Biochemist: This site on a putative gamma-glutamylcyclotransferase from a Poribacteria bacterium mixes leucines and aromatic rings with arginine, lysine and glutamate. How does a binder cover the greasy parts while satisfying the charges beside them?

The target sequence is: MNLFVYGTLKDRGLIQSLLGRSLGDPSVATMPQCTTVISARGFPVIIPSENSSVEGVVWRGLTDQDFVILDKYEGCHVETPVYQRAKRKVIIDGKTEEVWVYLGTSMFIISIRKGSDERNIG

The starting nanobody is: DVQLVESGGGVVQPGGSLRLSCVASGYDFYLLPMGWYRQAPGKEREKVAHINLADRTDYADSAKGRFTISRDESKNTVYLQMNSLRPEDTAAYYCRARDFKVDVDYWGQGTLVTVSS

This is the structural model for those sequences.
Amino acid sequence: MNLFVYGTLKDRGLIQSLLGRSLGDPSVATMPQCTTVISARGFPVIIPSENSSVEGVVWRGLTDQDFVILDKYEGCHVETPVYQRAKRKVIIDGKTEEVWVYLGTSMFIISIRKGSDERNIG
Amino acid sequence: DVQLVESGGGVVQPGGSLRLSCVASGYDFYLLPMGWYRQAPGKEREKVAHINLADRTDYADSAKGRFTISRDESKNTVYLQMNSLRPEDTAAYYCRARDFKVDVDYWGQGTLVTVSS
């Protein structure tokens, strides 16, 4: 299984330390029709955007156990998650490939739109 | 913000046992790697034990075979079971959590362990 990353998991030292094993070389990739926003905690989150793209890398050969660890790192199982894991198409060397990605949940997207549209949100 | 609160310290005789707890609060976004450190009077703070997101553990040589770190993810709690305590284990024990997403260390206020005959 393959994973597109666009934040701290691009760092080989970090992702290998989290997984407790070595990974091969990543591929440079671009995810179309999306952009990043910075969460309240200061980390990037992909959301849909018609005229933007996000650059990142693809890690290859991930296992189901690797994703158990990464889902914990990305907080996919907390009460109000910022990230969900989904399959998306990315472009690698001009070719389209389907990979896993951690991207903004519907509730996260709603929350940032409400925040920008409403005054006095605590 | 994230707060770490240690508990379970106290005074114990050599050969005794204590169980330290560290509860993380103000934090429910994602799991963090966590560890225990200690600082005796006049000494530098040193690692005792660490647990990563895969529940793999790492121990200082002085702790191996006597101390066990564990985690209860449902309670946002990390434990340090300390057995066969020695006077040299007397220190303030601190919980640490590392948030790699934002490059921040969180430290607790510490819990005192005194091992005396």
């Amino acid at each position: 299984m393959n994973l597109f990353v666009y934040g701290t998991l691009k760092d080989r030292g970090l992702i290998q330390s989290l997984l407790g094993r070595s990974l091969g070389d990543p591929s440079v990739a671009t995810m179309p029709q999306c952009t990043t926003v910075i969460s309240a905690r200061g980390f990037p989150v992909i959301i849909p955007s018609e005229n933007s793209s996000v650059e990142g890398v693809v890690w290859r050969g991930l296992t189901d156990q690797d994703f158990v660890i990464l889902d914990k790192y990305e907080g996919c199982h907390v009460e109000t998650p910022v990230y969900q894991r989904a399959k998306r198409k990315v472009i690698i060397d001009g070719k389209t490939e389907e990979v896993w990605v951690y991207l903004g949940t519907s509730m996260f997207i709603i929350s940032i739109r409400k925040g920008s549209d409403e005054r006095n949100i605590g | 913000d994230v707060q770490l609160v240690e508990s379970g310290g106290g005074v114990v005789q050599p050969g005794g046992s204590l169980r330290l707890s560290c509860v993380a609060s103000g934090y429910d976004f994602y799991l963090l790697p966590m560890g225990w450190y200690r600082q005796a009077p006049g000494k530098e703070r040193e690692k005792v034990a660490h647990i990563n997101l895969a529940d793999r553990t790492d121990y200082a040589d002085s702790a191996k075979g006597r101390f066990t770190i564990s985690r209860d993810e449902s309670k946002n709690t990390v434990y340090l079971q300390m057995n066969s305590l020695r006077p040299e284990d007397t220190a303030a024990y601190y919980c640490r959590a590392r948030d790699f997403k934002v490059d921040v260390d969180y430290w607790g206020q510490g819990t005192l362990v005194t091992v005396s005959s």

Structural biologist: The structures and binding effects here, however believable, are computed rather than measured. Numbering runs sequentially along each chain, without an antibody scheme.

At the start, binder CDR1 sets Phe29 against target Arg41, Tyr30 against Phe43 and Leu31 against Lys72. CDR2 meets target Leu18, Ile69 and Tyr73, while CDR3 reaches target Leu14, Gly42, Phe43, Tyr73 and Glu74. Each mutant of the binder is compared with the parent, meaning the best design so far.

Biochemist: Were the binder to carry Asp28Lys, how would it fare?

Structural biologist: Likely on par with the parent, which stays. Either side chain only grazes target Val78, so this position seems indifferent to the charge reversal. Binder Tyr30 gains a hydrogen bond to target Arg41 without evident benefit.

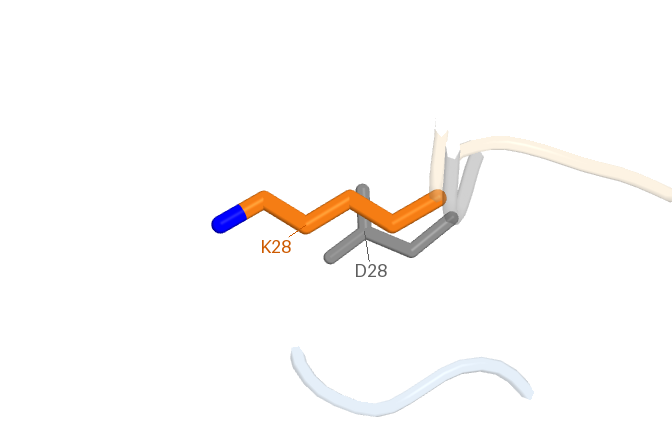
Close-up of Asp28Lys, with the old side chain gray and the new one orange; target residues, blue in these views, are too distant to appear here. The close-ups each come from a single predicted structure, whose polar contacts are dashed; the text counts only contacts that most of the models share.

Biochemist: Where does Ala54Ile/Tyr106Asn stand relative to the parent?

Structural biologist: Far behind in predicted binding. In the parent, Ala54 rests on target Ile69 and Tyr106 brushes target Arg41, but the mutant cannot be placed reliably. A branched isoleucine may crowd the target helix, though either mutation could be responsible.

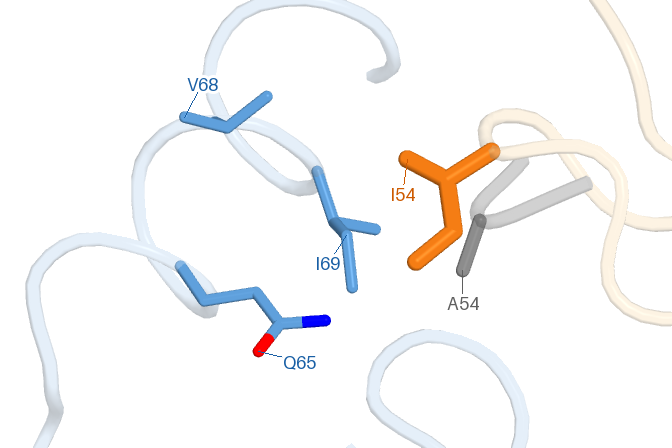
Close-up of Ala54Ile with target Gln65, Val68 and Ile69.

Biochemist: Is binding lower or higher after Leu31Trp?

Structural biologist: Lower, by prediction. Binder Leu31 lies along target Lys72, and their backbones share a hydrogen bond. No dependable pose emerges with tryptophan, whose broad ring may prevent that close backbone approach.

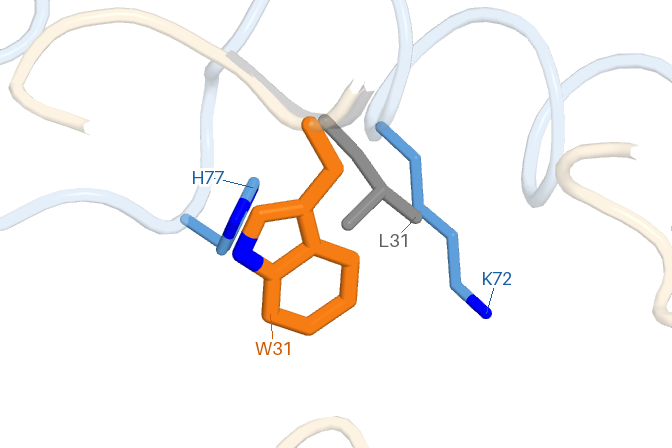
Close-up of Leu31Trp with target Lys72 and His77.

Biochemist: Would you class binding with Tyr27Trp/Leu53Phe as increased, decreased or unchanged?

Structural biologist: Decreased, as modelled, with an uncertain pose. The parent's Tyr27 skims target Arg41, while its Leu53 sits against target Leu18 and Tyr73. A rigid phenyl ring may fit that hydrophobic patch poorly, but the two enlargements cannot be separated.

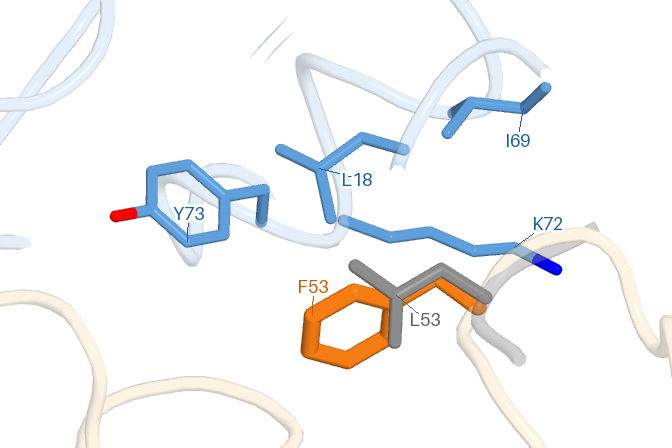
Close-up of Leu53Phe with target Leu18, Ile69, Lys72 and Tyr73.

Biochemist: How would a binder carrying Asn52Gly/Lys101Ser fare?

Structural biologist: Likely far worse than the parent, and without a convincing pose. Binder Asn52 hardly reaches target Ser17, but Lys101 lies against target Phe43 and Tyr73 and forms a salt bridge with Glu74. Serine offers neither lysine's long hydrocarbon stem nor its charge. That is a plausible cause, although glycine could also loosen CDR2.

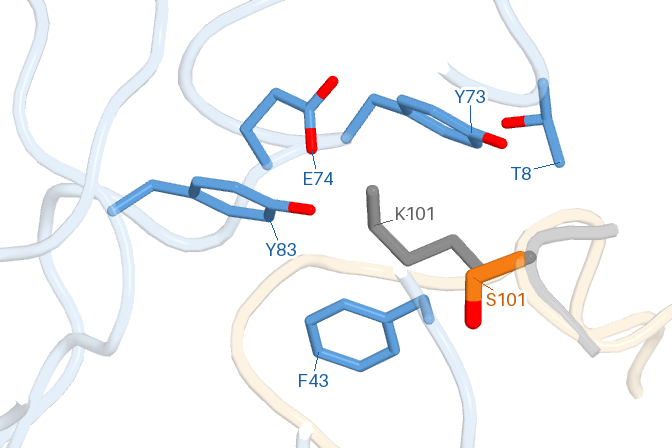
Lys101Ser, overlaid on the parent's pose, with target Thr8, Phe43, Tyr73, Glu74 and Tyr83.

Biochemist: Where does the Arg56Met/Lys101Thr mutant stand?

Structural biologist: It is predicted to fall far behind. The parent's Arg56 lightly contacts target Leu19 and Gly20; the mutant's contacts are unresolved. Threonine, like serine, cannot replace the lysine's salt bridge to target Glu74. Suspicion of position 101 grows, though again another mutation accompanies it.

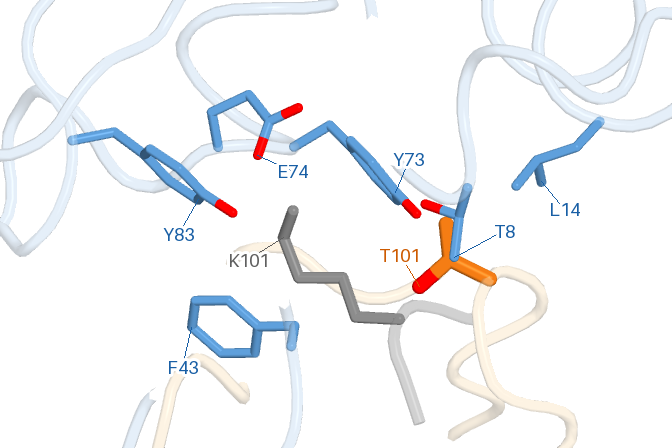
Lys101Thr, overlaid on the parent's pose, with target residues including Phe43, Tyr73 and Glu74.

Biochemist: Does Tyr30Phe/Ala54Leu make binding lower or higher?

Structural biologist: Much lower, the prediction says. Binder Tyr30 and Ala54 originally meet target Phe43 and Ile69, respectively, and the mutant has no trustworthy placement. Phenylalanine keeps the ring but drops the hydroxyl, while leucine adds bulk. Crowding at 54 would fit the isoleucine result too.

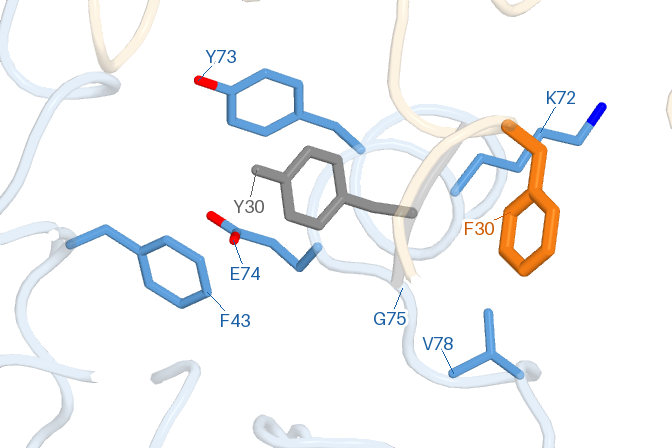
Tyr30Phe, overlaid on the parent's pose, with target Phe43, Lys72 through Gly75, and Val78.

Biochemist: How would you classify the effect of Tyr30Phe/Tyr106Met?

Structural biologist: As a large decrease in expected binding. The changes affect the ring on target Phe43 and a glancing contact with target Arg41. Both remove a hydroxyl, so lost polar interactions are possible, but with no reliable pose the contacts cannot settle it.

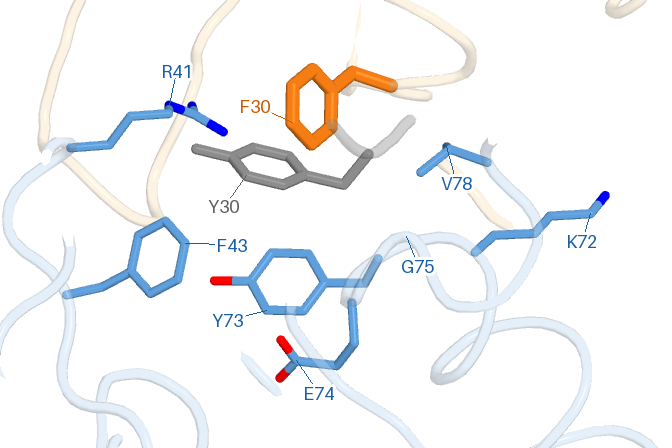
Close-up of Tyr30Phe with target residues including Arg41, Phe43 and Tyr73.

Biochemist: Suppose the binder carries Phe29Tyr/Phe100His. How does it fare?

Structural biologist: Likely better, and it becomes the parent. Binder Tyr29 keeps the ring contact with target Arg41. His100 retains the contact with target Leu14 and adds target Tyr73. More polar rings may suit these partly polar surroundings, though this pair alone cannot show which helps.

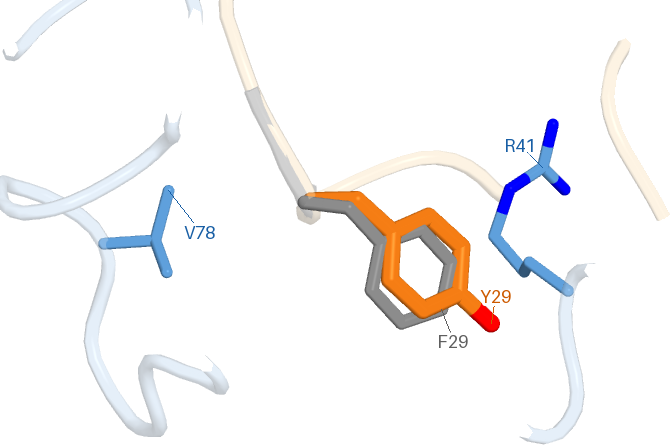
Close-up of Phe29Tyr with target Arg41 and Val78.

Biochemist: Where does Tyr30Gly stand against that new parent?

Structural biologist: Ahead in predicted binding, so it is carried forward. Tyrosine's packing on target Phe43 and hydrogen bond to Arg41 give way to faint contacts with target Lys72, Tyr73, Gly75 and Val78. Binder Tyr29 now reaches Phe43, and binder Asn52 and Lys101 gain backbone-mediated hydrogen bonds with target Ser17 and Tyr73, respectively.

There are costs: binder Arg56 loses its hydrogen bond to the backbone of target Leu19, and Lys101 loses its salt bridge. Removing the ring apparently lets the loops settle into a better overall fit.

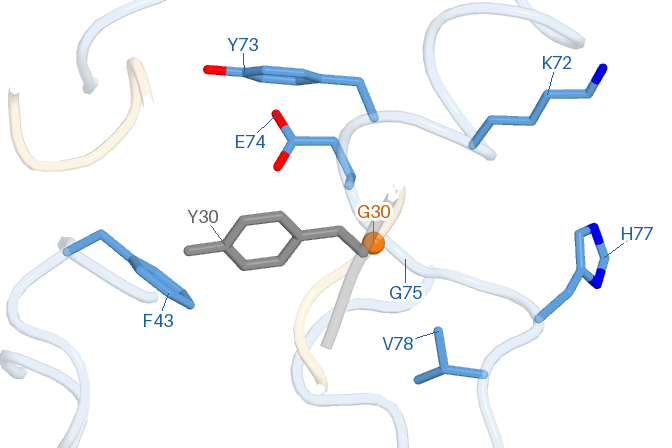
Close-up of Tyr30Gly with target Phe43, Lys72 through Gly75, His77 and Val78.

Biochemist: Is binding lower or higher with Leu53Val?

Structural biologist: Higher, as computed, and valine is kept. It preserves leucine's contacts with target Leu18 and Tyr73 and adds Lys72. Binder Lys101 regains its salt bridge to target Glu74 while giving up the backbone hydrogen bond with Tyr73. The shorter side chain may let CDR2 sit more snugly against the helices.

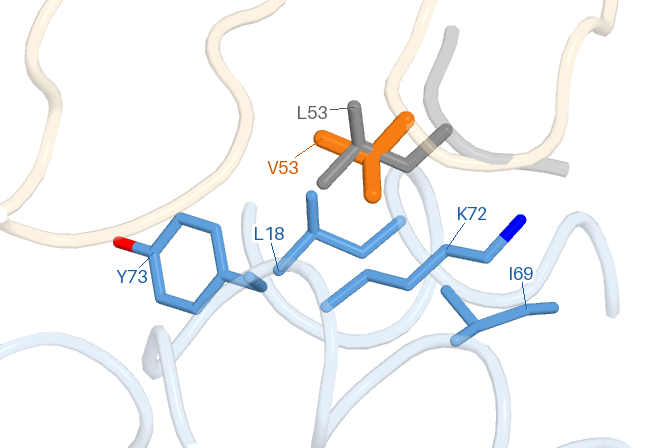
Close-up of Leu53Val with target Leu18, Ile69, Lys72 and Tyr73.

Biochemist: Does Ala54Gly/Asp103Asn leave binding increased, decreased or unchanged?

Structural biologist: Increased, by prediction, making this the parent. Gly54 scarcely touches target Ile69, but binder Val53 takes over that packing. Binder Asn52 adds a hydrogen bond to target Ser17 and contact with Leu18, while binder His100 leaves target Tyr73.

Dropping the methyl group may make room for its neighbours. Position 103 has no steady target contact before or after, yet removing its charge could also contribute.

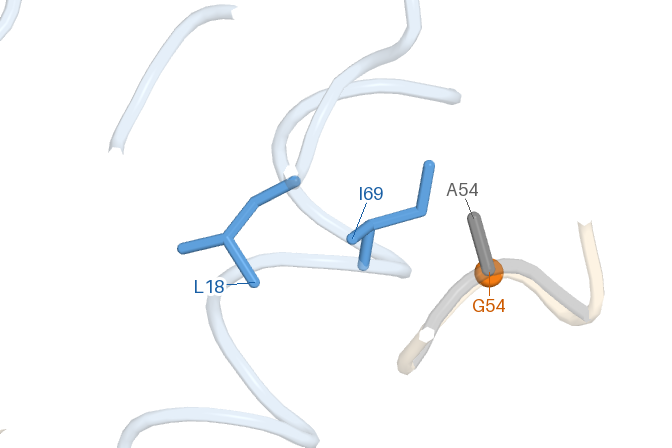
Close-up of Ala54Gly with target Leu18 and Ile69.

Biochemist: Were this parent to carry Asp99Asn, how would it do?

Structural biologist: Likely far worse. Binder Asp99 forms a salt bridge with target Arg41, whereas asparagine makes no lasting contact. Binder Val102 and Tyr106 also lose their packing and hydrogen bond, respectively, with that arginine. Since the side chain's size hardly changes, the negative charge probably holds this cluster together.

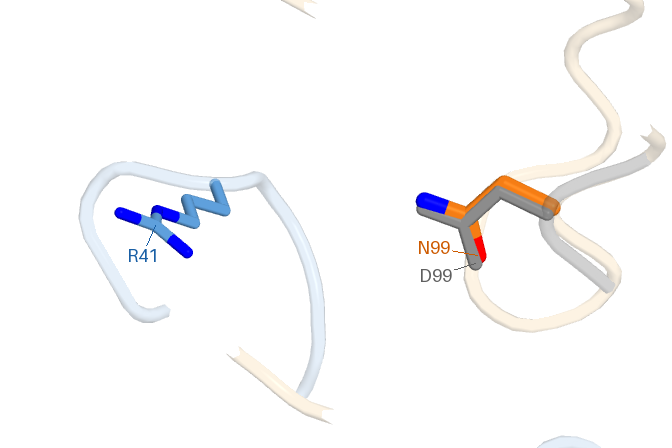
Close-up of Asp99Asn with target Arg41.

Biochemist: Where does Tyr27Lys place relative to the parent?

Structural biologist: Behind, in modelled binding. The light contact with target Arg41 disappears. Binder Asp28 gains packing on target Val78 and a hydrogen bond to the backbone of Glu79, but approaches that glutamate's like charge. Binder Tyr29 loses target Phe43 and Val82, and binder Val102 loses Arg41. Tyr27 may therefore help by shaping CDR1.

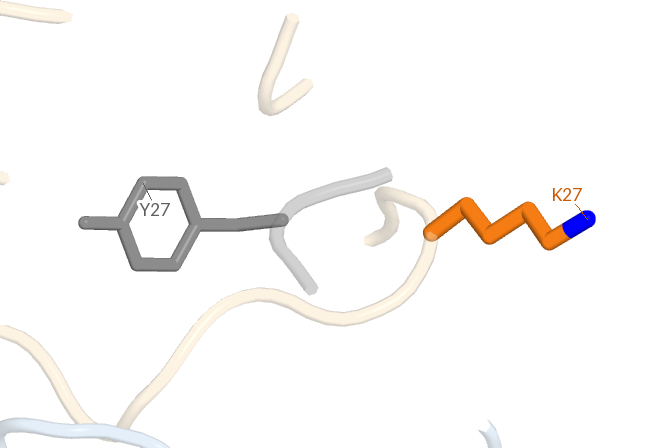
Tyr27Lys, with the parent overlaid on the mutant's pose and no target residue near enough to draw.

Biochemist: After Val53Ile/Val102Tyr, is binding lower or higher?

Structural biologist: It is expected to be much lower, and no credible pose emerges. The parent's Val53 nestles among target Leu18, Ile69, Lys72 and Tyr73, and its Val102 against target Arg41, Gly42 and Phe43. Either space, or both, may be too tight for a larger side chain.

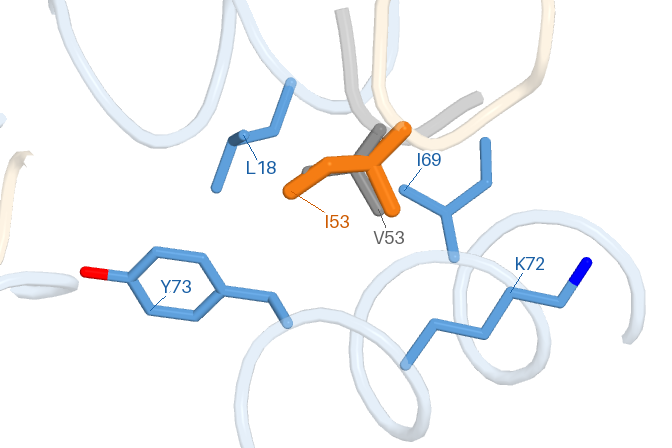
Close-up of Val53Ile with target Leu18, Ile69, Lys72 and Tyr73.

Biochemist: How do you classify Tyr29Phe on its own?

Structural biologist: Predicted binding is greatly decreased. Either ring contacts target Arg41, Phe43 and Val82, though binder Val102 loses its contact with Arg41. This isolates the hydroxyl as important in the current parent, but the contacts do not explain so large an effect.

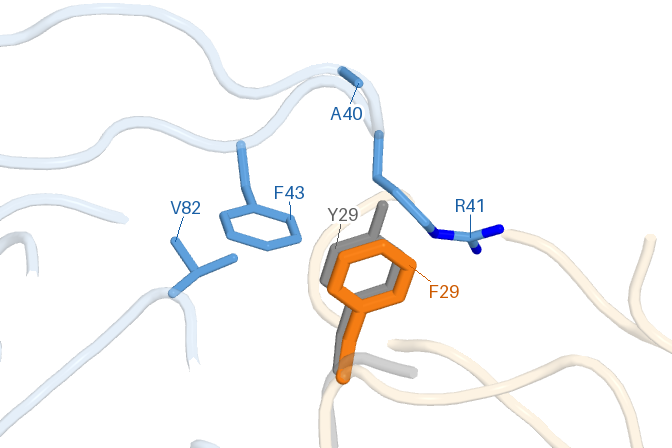
Close-up of Tyr29Phe with target Ala40, Arg41, Phe43 and Val82.

Biochemist: And how would Tyr29Phe/Asn52Asp fare?

Structural biologist: Likely far worse than the parent. The ring again keeps its partners, while target Arg41 loses binder Val102 and gains binder Tyr27. Asp52 only brushes target Ser17, forfeiting asparagine's hydrogen bonds there and its packing on target Leu18. Aspartate lacks the amide donor, which may matter, but Tyr29Phe alone already brings a large predicted loss.

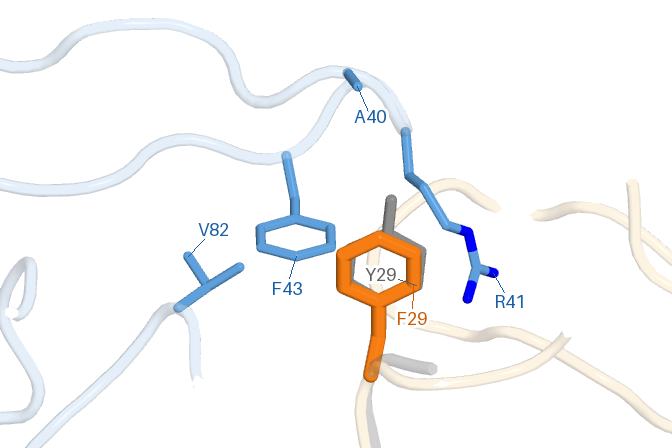
Tyr29Phe in the double mutant, with target Ala40, Arg41, Phe43 and Val82.

Biochemist: Where does Tyr29Val stand?

Structural biologist: Far behind, by prediction, with no well-defined pose. The parent's Tyr29 spans target Arg41, Phe43 and Val82. Valine lacks both ring and hydroxyl, and is probably too short to cover that surface.

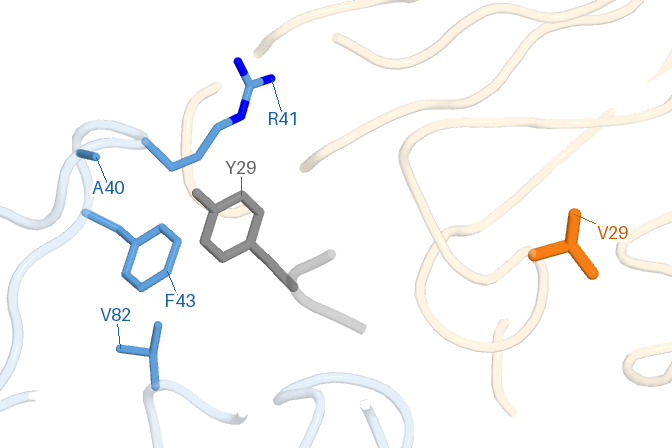
Tyr29Val, overlaid on the parent's pose, with target Ala40, Arg41, Phe43 and Val82.

Biochemist: Which design comes out best overall?

Structural biologist: The one carrying Phe29Tyr/Tyr30Gly/Leu53Val/Ala54Gly/Phe100His/Asp103Asn. It is predicted to bind far better than the start, with a confidently modelled interface.

Its sequence is: DVQLVESGGGVVQPGGSLRLSCVASGYDYGLLPMGWYRQAPGKEREKVAHINVGDRTDYADSAKGRFTISRDESKNTVYLQMNSLRPEDTAAYYCRARDHKVNVDYWGQGTLVTVSS

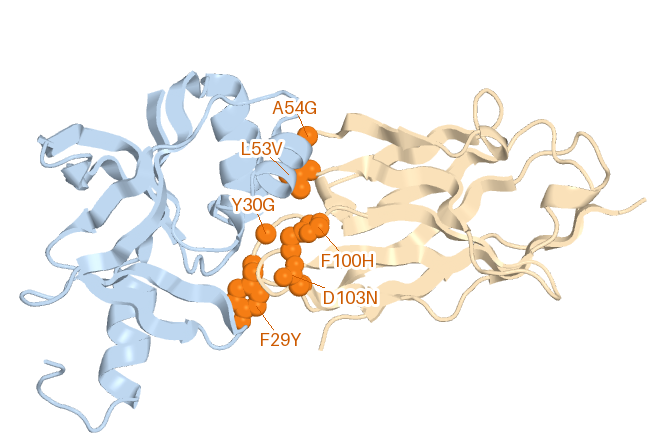
The whole final complex, with the target pale blue, the binder pale orange and side chains that differ from the start as orange spheres.

Biochemist: So what does this target want from a binder?

Structural biologist: The predictions favor pairing its charges and packing closely around them. The clearest evidence concerns target Arg41, which suits a negative charge at binder position 99 and tyrosine, hydroxyl included, at 29, supported by binder Val102 and Tyr106. A long, positive side chain at 101 crosses target Phe43 and Tyr73 to reach Glu74. Target Lys72 takes a backbone hydrogen bond from binder Leu31 and a salt bridge from the binder's framework Glu73.

Against the hydrophobic helices, they favor a compact Val53, with binder Asn52 and Arg56 hydrogen bonding to target Ser17, and binder His100 on target Leu14. Glycine at 30, and perhaps at 54, appears to let neighbours fit better.

They argue against neutralizing Asp99, replacing Tyr29 with phenylalanine or valine, or putting tryptophan at 31 or lysine at 27. Shortening Lys101 and adding bulk at 53, 54 or 102 also look unfavorable, though that evidence comes from paired mutations.